A lone arginine stands among aspartates and glutamates at this site, a helical, largely acidic surface on an aminoacyl-tRNA synthetase class I anticodon-binding domain-containing protein from Pseudomonadota. The binder is an antibody Fv, numbered sequentially along each chain. All structures and effects here come from computation, not from experiment.

The target's sequence: MVLSCDSLFADKINYDEASAGKFLKNEIISPLEDVVDSLRESDWNQESISEALKSVCEKHEIGFGKIGQPIRIAVTGGTQSPSIDQTLILLDQETVVDRIDAAIEYIKENSNEET

The starting design: VH: QVQLVQSGAEVKKPGSSVKVSCKASGGTSKYEYDSWVRQAPGQGLEWMGWIAPTVGKTNYAQKFQGRVIITADESSNTAYMELNSLKSEDTAVYYCAKGYYRPRTRKTPSNAGFFRIWGQGTMVTVSS VL: DIVLTQTPLSLPVSLGDQASISCRSSQSLLDSSGNNYLHWYLQKPGQSPKLLIYKASWRASGVPDRFSGSGSGTDFTLKISRVEAEDLGVYFCSQSLSPLSITFGAGTKLELK

A model of the two together, with the target as the first chain:
Amino acid sequence: MVLSCDSLFADKINYDEASAGKFLKNEIISPLEDVVDSLRESDWNQESISEALKSVCEKHEIGFGKIGQPIRIAVTGGTQSPSIDQTLILLDQETVVDRIDAAIEYIKENSNEET
Amino acid sequence: QVQLVQSGAEVKKPGSSVKVSCKASGGTSKYEYDSWVRQAPGQGLEWMGWIAPTVGKTNYAQKFQGRVIITADESSNTAYMELNSLKSEDTAVYYCAKGYYRPRTRKTPSNAGFFRIWGQGTMVTVSS
Amino acid sequence: DIVLTQTPLSLPVSLGDQASISCRSSQSLLDSSGNNYLHWYLQKPGQSPKLLIYKASWRASGVPDRFSGSGSGTDFTLKISRVEAEDLGVYFCSQSLSPLSITFGAGTKLELK
Repeated sequence: MVLSCDSLFADKINYDEASAGKFLKNEIISPLEDVVDSLRESDWNQESISEALKSVCEKHEIGFGKIGQPIRIAVTGGTQSPSIDQTLILLDQETVVDRIDAAIEYIKENSNEET
Repeated sequence: QVQLVQSGAEVKKPGSSVKVSCKASGGTSKYEYDSWVRQAPGQGLEWMGWIAPTVGKTNYAQKFQGRVIITADESSNTAYMELNSLKSEDTAVYYCAKGYYRPRTRKTPSNAGFFRIWGQGTMVTVSS
Repeated sequence: DIVLTQTPLSLPVSLGDQASISCRSSQSLLDSSGNNYLHWYLQKPGQSPKLLIYKASWRASGVPDRFSGSGSGTDFTLKISRVEAEDLGVYFCSQSLSPLSITFGAGTKLELK
């Protein structure tokens, strides 16, 4: 198992700084906001989670890889884990939603692209 | 699965106050707010206000400003709505409902106004 | 406050009909991220409202695919492709562009002819 016990029980996730710098960018905020909304409305099983993520990708006309690494960093702190649906199902729904919201906040706080 | 259970029906006289409780059971998220919506008999829905306990913020609809007090007790997962100076026009079913807001980088929660989970409603009748 | 105008206020149908309900907003509900903060609820007789559609077009969990939402900005539509008996009740649109002023439409009663 690649996912550590620490990330399963942590109150706060510490991001790998190199990974966060690469993947937690302004352009992913809107897709991640839709991910939060969709996951909060989904049944908590792999099929429903996968369908929710697919629907966000379709709306934004992006490949799954575009949201996968940002979500993985949000919930585990890094880029080393099983497939995203397998990773998310190991956590409860509220934990996943809260961690993705925290990543969105992190992106906004570290944005230097404001005019 | 979260459920919202409200206190029972009340009959009140004009000029008095009512306090309705709403207890959440099951799991809760730290970024939820408790909203109150009422419905007069045969009428539509009217939003009254909300409380976001984890950030200590409340907001009231302009129509109810000065008459409504919304509070929460996080230790019991219970929200309260108190409506003062009751009039016959306040006769309605009062619902609590849960919404969701995003963390501190948003001045207002842009998607917190849709309500997935509703209480069963509390009938409040105001008559002399 | 943002005013939502629903039409029609009453919609008589036969089971199996298509149904279409309109909600028009006094100002745009579209934000800078491309989300429309318009939501649809069904209130069946004697029950609490139930969320059907959020953000104009996203179906809530457990809502059948015969329900669809569309529209953007100020004009929104809820469609039911084949009305079933369980669909009867009052449909409300609601807006949440600002959480400081959440408003509802007056409702559309879907009822049998």

Binder residues are labelled heavy or light, and all others belong to the target. Each variant carries one swap and is compared with the baseline, the best design so far.

Q: Does glutamate in place of light Lys55, in CDR-L2, affect binding?

A: It seems to: predicted binding weakens. The lysine rests against target Asp37 and forms salt bridges with both it and Asp34. The variant cannot be placed reliably, but an acid facing two acids would probably be repelled. The lysine stays.

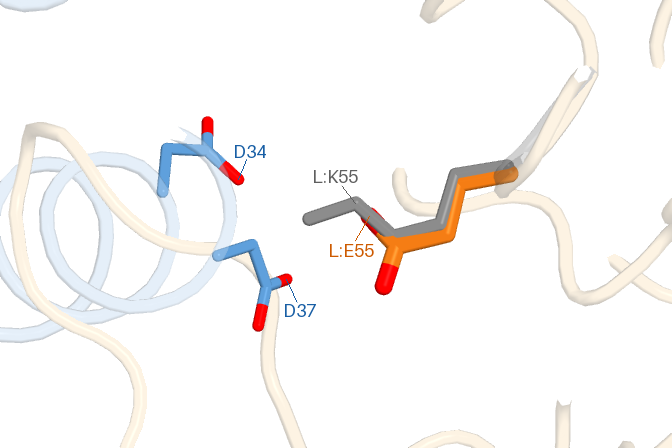
Glutamate (orange) in place of light Lys55 (gray), laid onto the earlier design's pose, with target Asp34 and Asp37 (blue). These views use one predicted model apiece and draw its polar contacts as dashes; the discussion ignores those that don't recur across predictions.

Q: Claim: tryptophan in place of heavy Phe114, in CDR-H3, makes a better binder than the baseline. Agree or disagree?

A: Agree, it is predicted to bind far better. Phenylalanine only grazes target Glu41, whereas tryptophan, larger and equipped with a ring NH, hydrogen-bonds to it and lies against Asp37. Heavy Arg102 and heavy Arg104 also gain salt bridges, to target Glu33 and Asp98 respectively, while heavy Arg116 loses its bridge to Glu41. The benefit may therefore extend along the loop. This variant becomes the baseline.

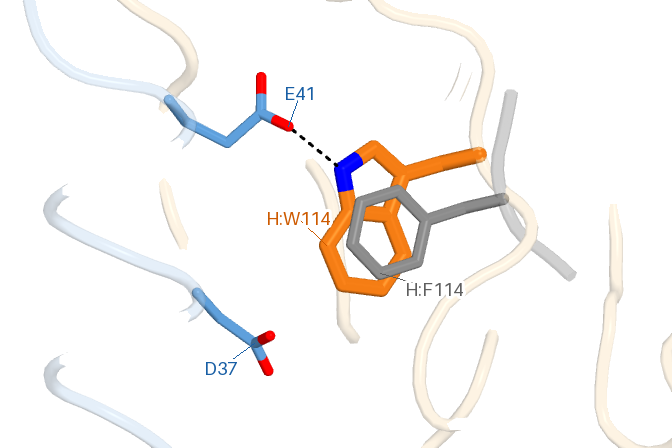
Tryptophan in place of heavy Phe114, with target Asp37 and Glu41.

Q: True or false: with threonine in place of heavy Glu32, in CDR-H1, the antibody no longer binds as well as the baseline.

A: False; it is expected to bind about as well. Glutamate forms a salt bridge with target Arg40, the site's lone arginine, and threonine finds no lasting partner. Among other shifts, heavy Arg116 regains its bridge to target Glu41 and heavy Lys30 meets Glu94, which may compensate. The swap is not kept.

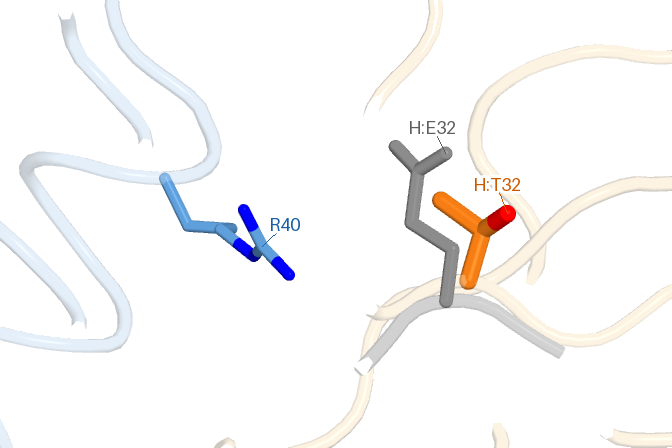
Threonine in place of heavy Glu32, with target Arg40.

Q: Does asparagine in place of light Lys55 help or hurt?

A: It hurts predicted binding badly. Short and neutral, asparagine gives up the salt bridges to target Asp34 and Asp37 and scarcely reaches the latter. The antibody shifts, gaining some CDR-H1 contacts but losing the bridge from heavy Glu32 to target Arg40. Polarity alone seems a poor substitute for lysine's charge and reach. The baseline stands.

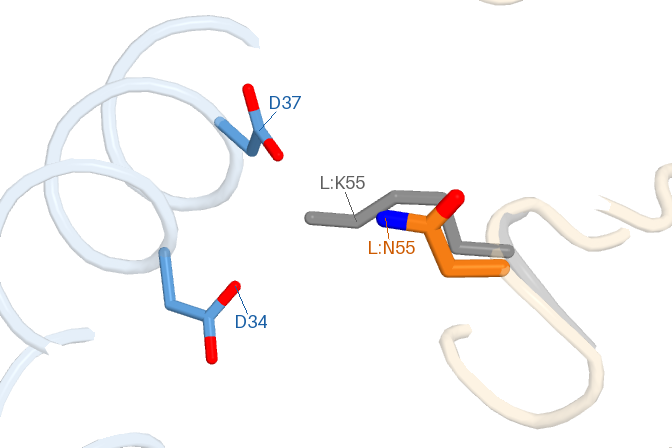
Asparagine in place of light Lys55, with target Asp34 and Asp37.

Q: If a variant were made with leucine in place of heavy Arg106, in CDR-H3, would it lose grip on the target?

A: No, its grip is predicted to tighten. Neither side chain stays in touch with the target. Elsewhere, heavy Glu32 loses its bridge to target Arg40 and heavy Tyr100 comes away from Val36 and Val97, so the contacts do not explain the gain. The leucine is carried forward with the tryptophan.

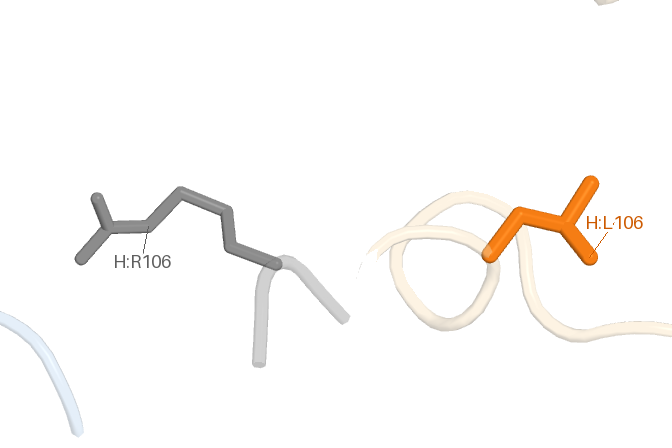
Leucine in place of heavy Arg106, with the old binder laid onto the new pose and no target residue near enough to draw.

Q: Does the variant with tyrosine in place of light Ser33, in CDR-L1, bind less well than the baseline?

A: Yes, less well as modelled. Serine just brushes target Ser30 and Glu33. Tyrosine leans on Ile29 and Lys108 and makes a backbone hydrogen bond to Ser30, but the antibody moves, and heavy Pro103 and heavy Arg104 each lose a contact with target Asp101. Accommodating the ring may cost more than it returns. The serine stays.

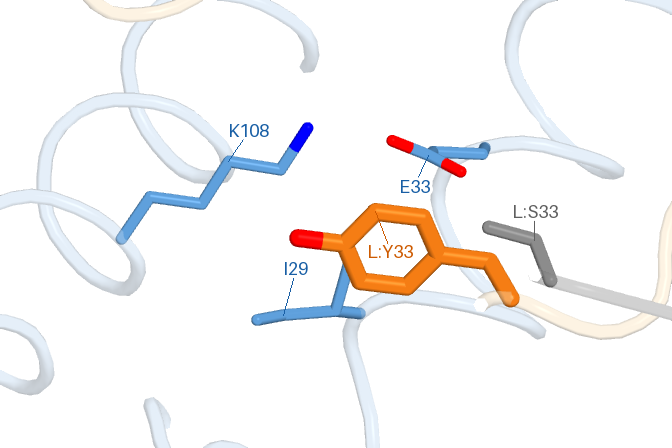
Tyrosine in place of light Ser33, with target Ile29, Glu33 and Lys108.

Q: Tell me whether lysine in place of light Tyr54, in the framework beside CDR-L2, affects binding.

A: It seems to: computed binding weakens sharply. Tyrosine lies against target Glu41. Lysine keeps that contact, adding a salt bridge there and a hydrogen bond to the backbone of Asp37. However, heavy Arg102 leaves target Val36, and light Ser61 loses its hydrogen bond to Asp43. The flat ring may provide a fit that a flexible, charged chain cannot. The swap is dropped.

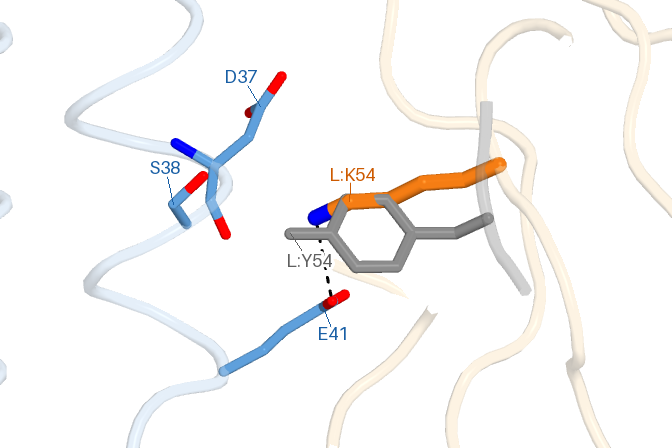
Lysine in place of light Tyr54, with target Asp37, Ser38 and Glu41.

Q: Claim: aspartate in place of heavy Tyr31, in CDR-H1, improves on the baseline. Agree or disagree?

A: Disagree; it is predicted to bind far worse. Tyrosine sits against target Glu94 and Asp98. No trustworthy arrangement emerges for the variant, but removing the ring and bringing a negative charge to those acids are both plausible costs. The baseline is unchanged.

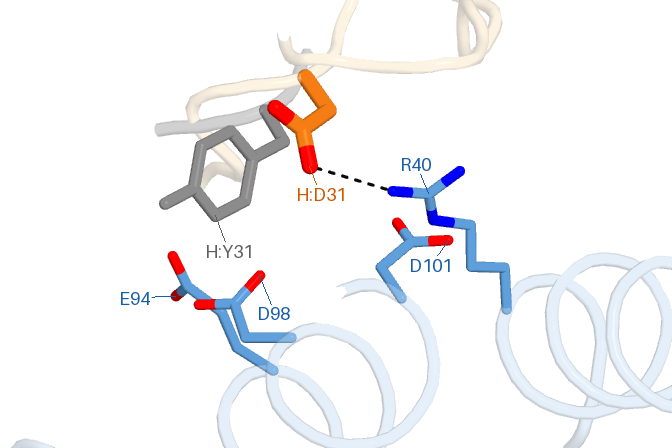
Aspartate in place of heavy Tyr31, with target Arg40, Glu94, Asp98 and Asp101.

Q: True or false: with phenylalanine in place of heavy Ser29, in CDR-H1, binding falls below the baseline's.

A: False; modelled binding is about equal. Serine hydrogen-bonds to target Arg40 and Glu94, while phenylalanine settles against Glu94 and Val97. Trading polar bonds for packing appears to break even, and the serine is retained.

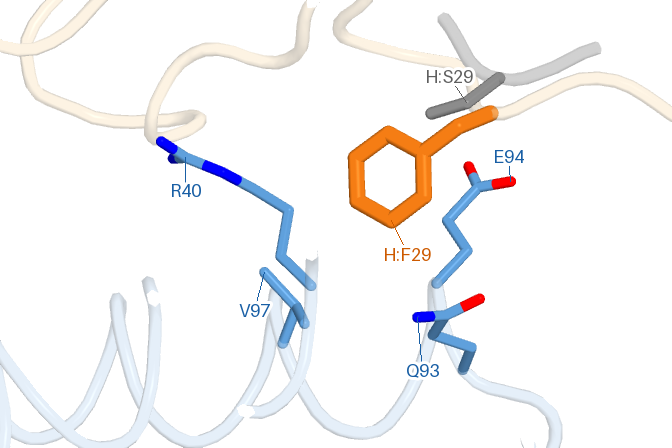
Phenylalanine in place of heavy Ser29, with target Arg40, Gln93, Glu94 and Val97.

Q: Does lysine in place of heavy Tyr31 help or hurt?

A: It hurts, by prediction. The ring's packing against target Glu94 and Asp98 gives way to salt bridges with Asp98 and Asp101. Meanwhile heavy Arg104 loses bonds to those same aspartates, and heavy Arg102 loses its bridge to target Glu33. Lysine may be competing for partners already taken. Since either charge fares worse here, the ring itself probably matters, and it stays.

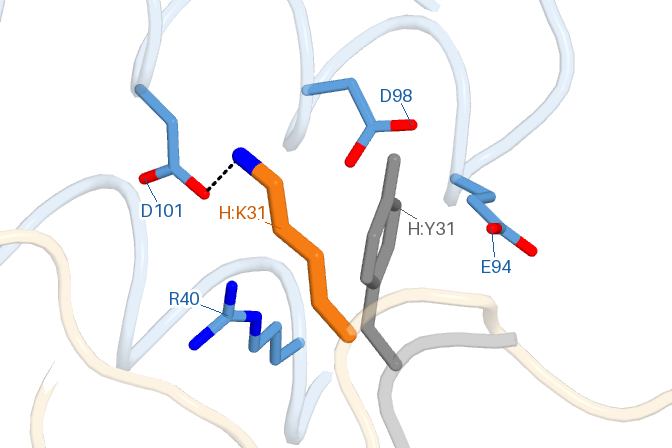
Lysine in place of heavy Tyr31, with target Arg40, Glu94, Asp98 and Asp101.

Q: If the antibody had aspartate in place of light Tyr54, would it lose grip?

A: Yes, its grip is expected to loosen greatly. The swap removes the ring that rests on target Glu41, and the variant's position is too uncertain to assign new contacts. Repulsion may contribute, but lysine also does badly here, which points to the missing ring as a shared cause. The baseline holds.

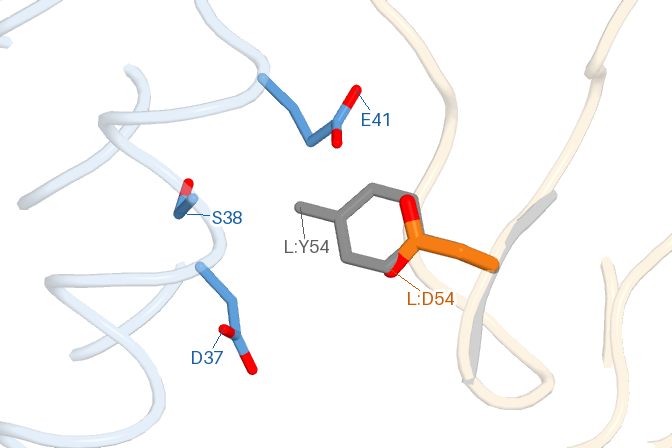
Aspartate in place of light Tyr54, laid onto the earlier design's pose, with target Asp37, Ser38 and Glu41.

Q: Does the variant with valine in place of heavy Pro103, in CDR-H3, bind less well than the baseline?

A: Yes, its computed binding is weaker. Proline nestles against target Asp98 and Asp101, whereas valine makes no persistent contact. Next door, heavy Arg104 loses its salt bridge and backbone hydrogen bond to Asp101. Proline restricts the backbone, so it may hold the loop in a shape that presents the arginine. It is kept.

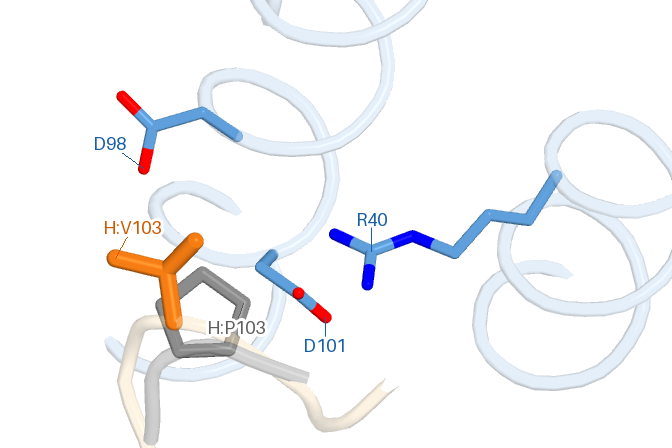
Valine in place of heavy Pro103, with target Arg40, Asp98 and Asp101.

Q: Tell me whether glycine in place of heavy Arg116, in CDR-H3, affects binding.

A: It seems to: predicted binding declines. In this baseline the arginine lies against target Glu41 without a salt bridge, and glycine hardly reaches it. Heavy Arg102 and heavy Arg104 also lose their bridges to target Glu33 and Asp98, perhaps because glycine slackens the loop. The swap is discarded.

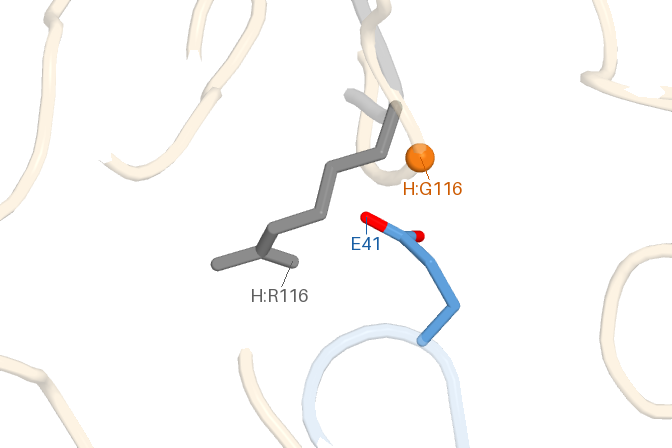
Glycine in place of heavy Arg116, with target Glu41.

Q: Claim: phenylalanine in place of heavy Arg104, in CDR-H3, gives a better binder than the baseline. Agree or disagree?

A: Disagree; it is modelled to bind worse. Arginine forms salt bridges with target Asp98 and Asp101 and stretches along Asp101, Ala102 and Glu105. Phenylalanine merely skims Glu105. An uncharged ring cannot pair with these acids, which likely explains the loss. The arginine remains.

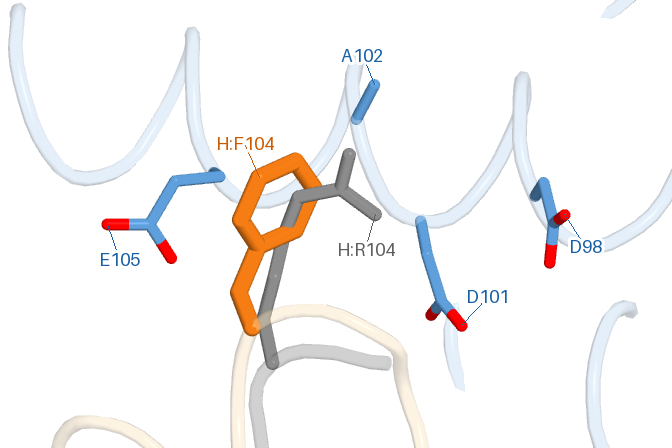
Phenylalanine in place of heavy Arg104, with target Asp98, Asp101, Ala102 and Glu105.

Q: True or false: with histidine in place of light Asn35, in CDR-L1, the antibody no longer binds as well as the baseline.

A: False; it is now predicted to bind better. Asparagine has only a glancing contact with target Asp34. Histidine fits against Ser30 and Glu33 and hydrogen-bonds to Glu33 and Asp34, suggesting that a compact polar ring suits this acidic patch. Elsewhere, light Ser33 and light Ser57 gain hydrogen bonds to target Ser30 and Lys59 respectively, while light Ser61 lets go of Asp43. This variant becomes the baseline.

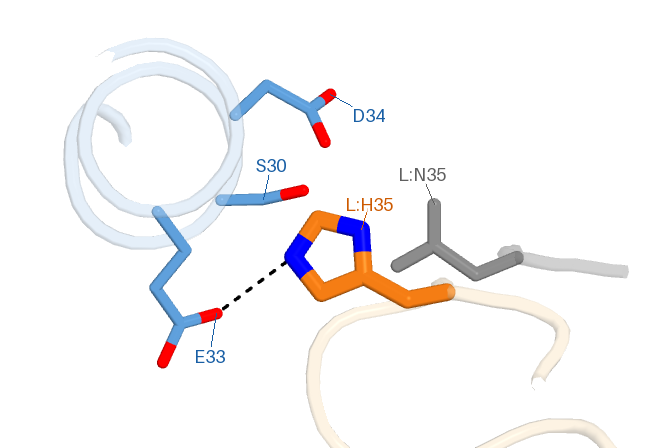
Histidine in place of light Asn35, with target Ser30, Glu33 and Asp34.

Q: Does isoleucine in place of light Lys55 help or hurt?

A: It hurts computed binding severely. Branched and nonpolar, isoleucine cannot reproduce the salt bridges to target Asp34 and Asp37, and the variant finds no dependable placement. Acidic, neutral polar and hydrophobic replacements all fall short, suggesting that this position needs a long, positive side chain. The lysine stays.

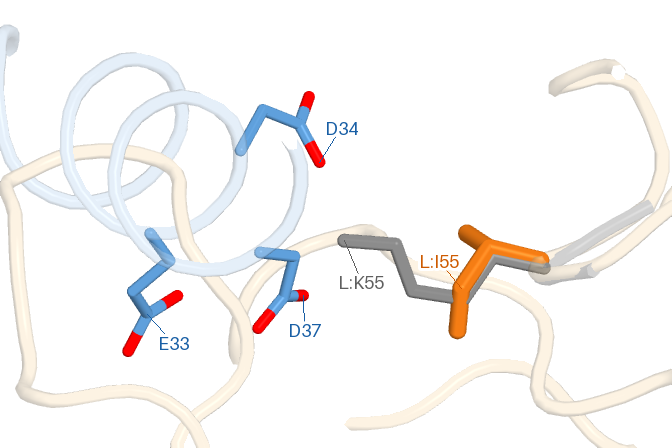
Isoleucine in place of light Lys55, laid onto the earlier design's pose, with target Glu33, Asp34 and Asp37.

The best design overall has tryptophan in place of heavy Phe114, leucine in place of heavy Arg106 and histidine in place of light Asn35. It is predicted to bind far better than the starting design, and its interface is modelled with confidence.

Its sequence: VH: QVQLVQSGAEVKKPGSSVKVSCKASGGTSKYEYDSWVRQAPGQGLEWMGWIAPTVGKTNYAQKFQGRVIITADESSNTAYMELNSLKSEDTAVYYCAKGYYRPRTLKTPSNAGWFRIWGQGTMVTVSS VL: DIVLTQTPLSLPVSLGDQASISCRSSQSLLDSSGHNYLHWYLQKPGQSPKLLIYKASWRASGVPDRFSGSGSGTDFTLKISRVEAEDLGVYFCSQSLSPLSITFGAGTKLELK

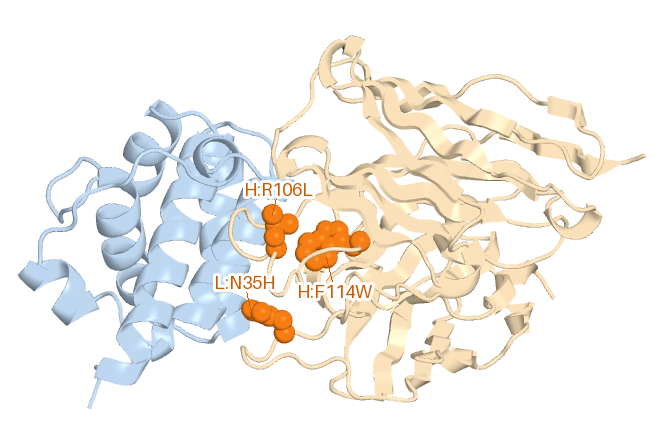
The whole final complex, with the target pale blue, the binder pale orange and the side chains that differ from the start as orange spheres.

The predictions favor long, positive side chains that meet pairs of target acids: light Lys55 at Asp34 and Asp37, and heavy Arg104 at Asp98 and Asp101. Heavy Arg102 does the same at Glu33 and Asp37, though no swap tests it. They also favor rings capable of hydrogen bonding: heavy Trp114 and light Tyr54 around target Glu41, light His35 at Glu33 and Asp34, and heavy Tyr31 at Asp98. Heavy Pro103 and heavy Arg116 appear to support CDR-H3, and leucine is preferred to arginine at heavy position 106 for no evident reason. Heavy Ser29 and heavy Glu32 each tolerate the one swap tried.

The predictions disfavor acids facing the target's acids, a bulky ring at light position 33, and loss of the positive charge at light position 55 or heavy position 104. Yet adding positive charge is no general recipe: at heavy position 31 and light position 54, they favor keeping tyrosine even though lysine makes new salt bridges.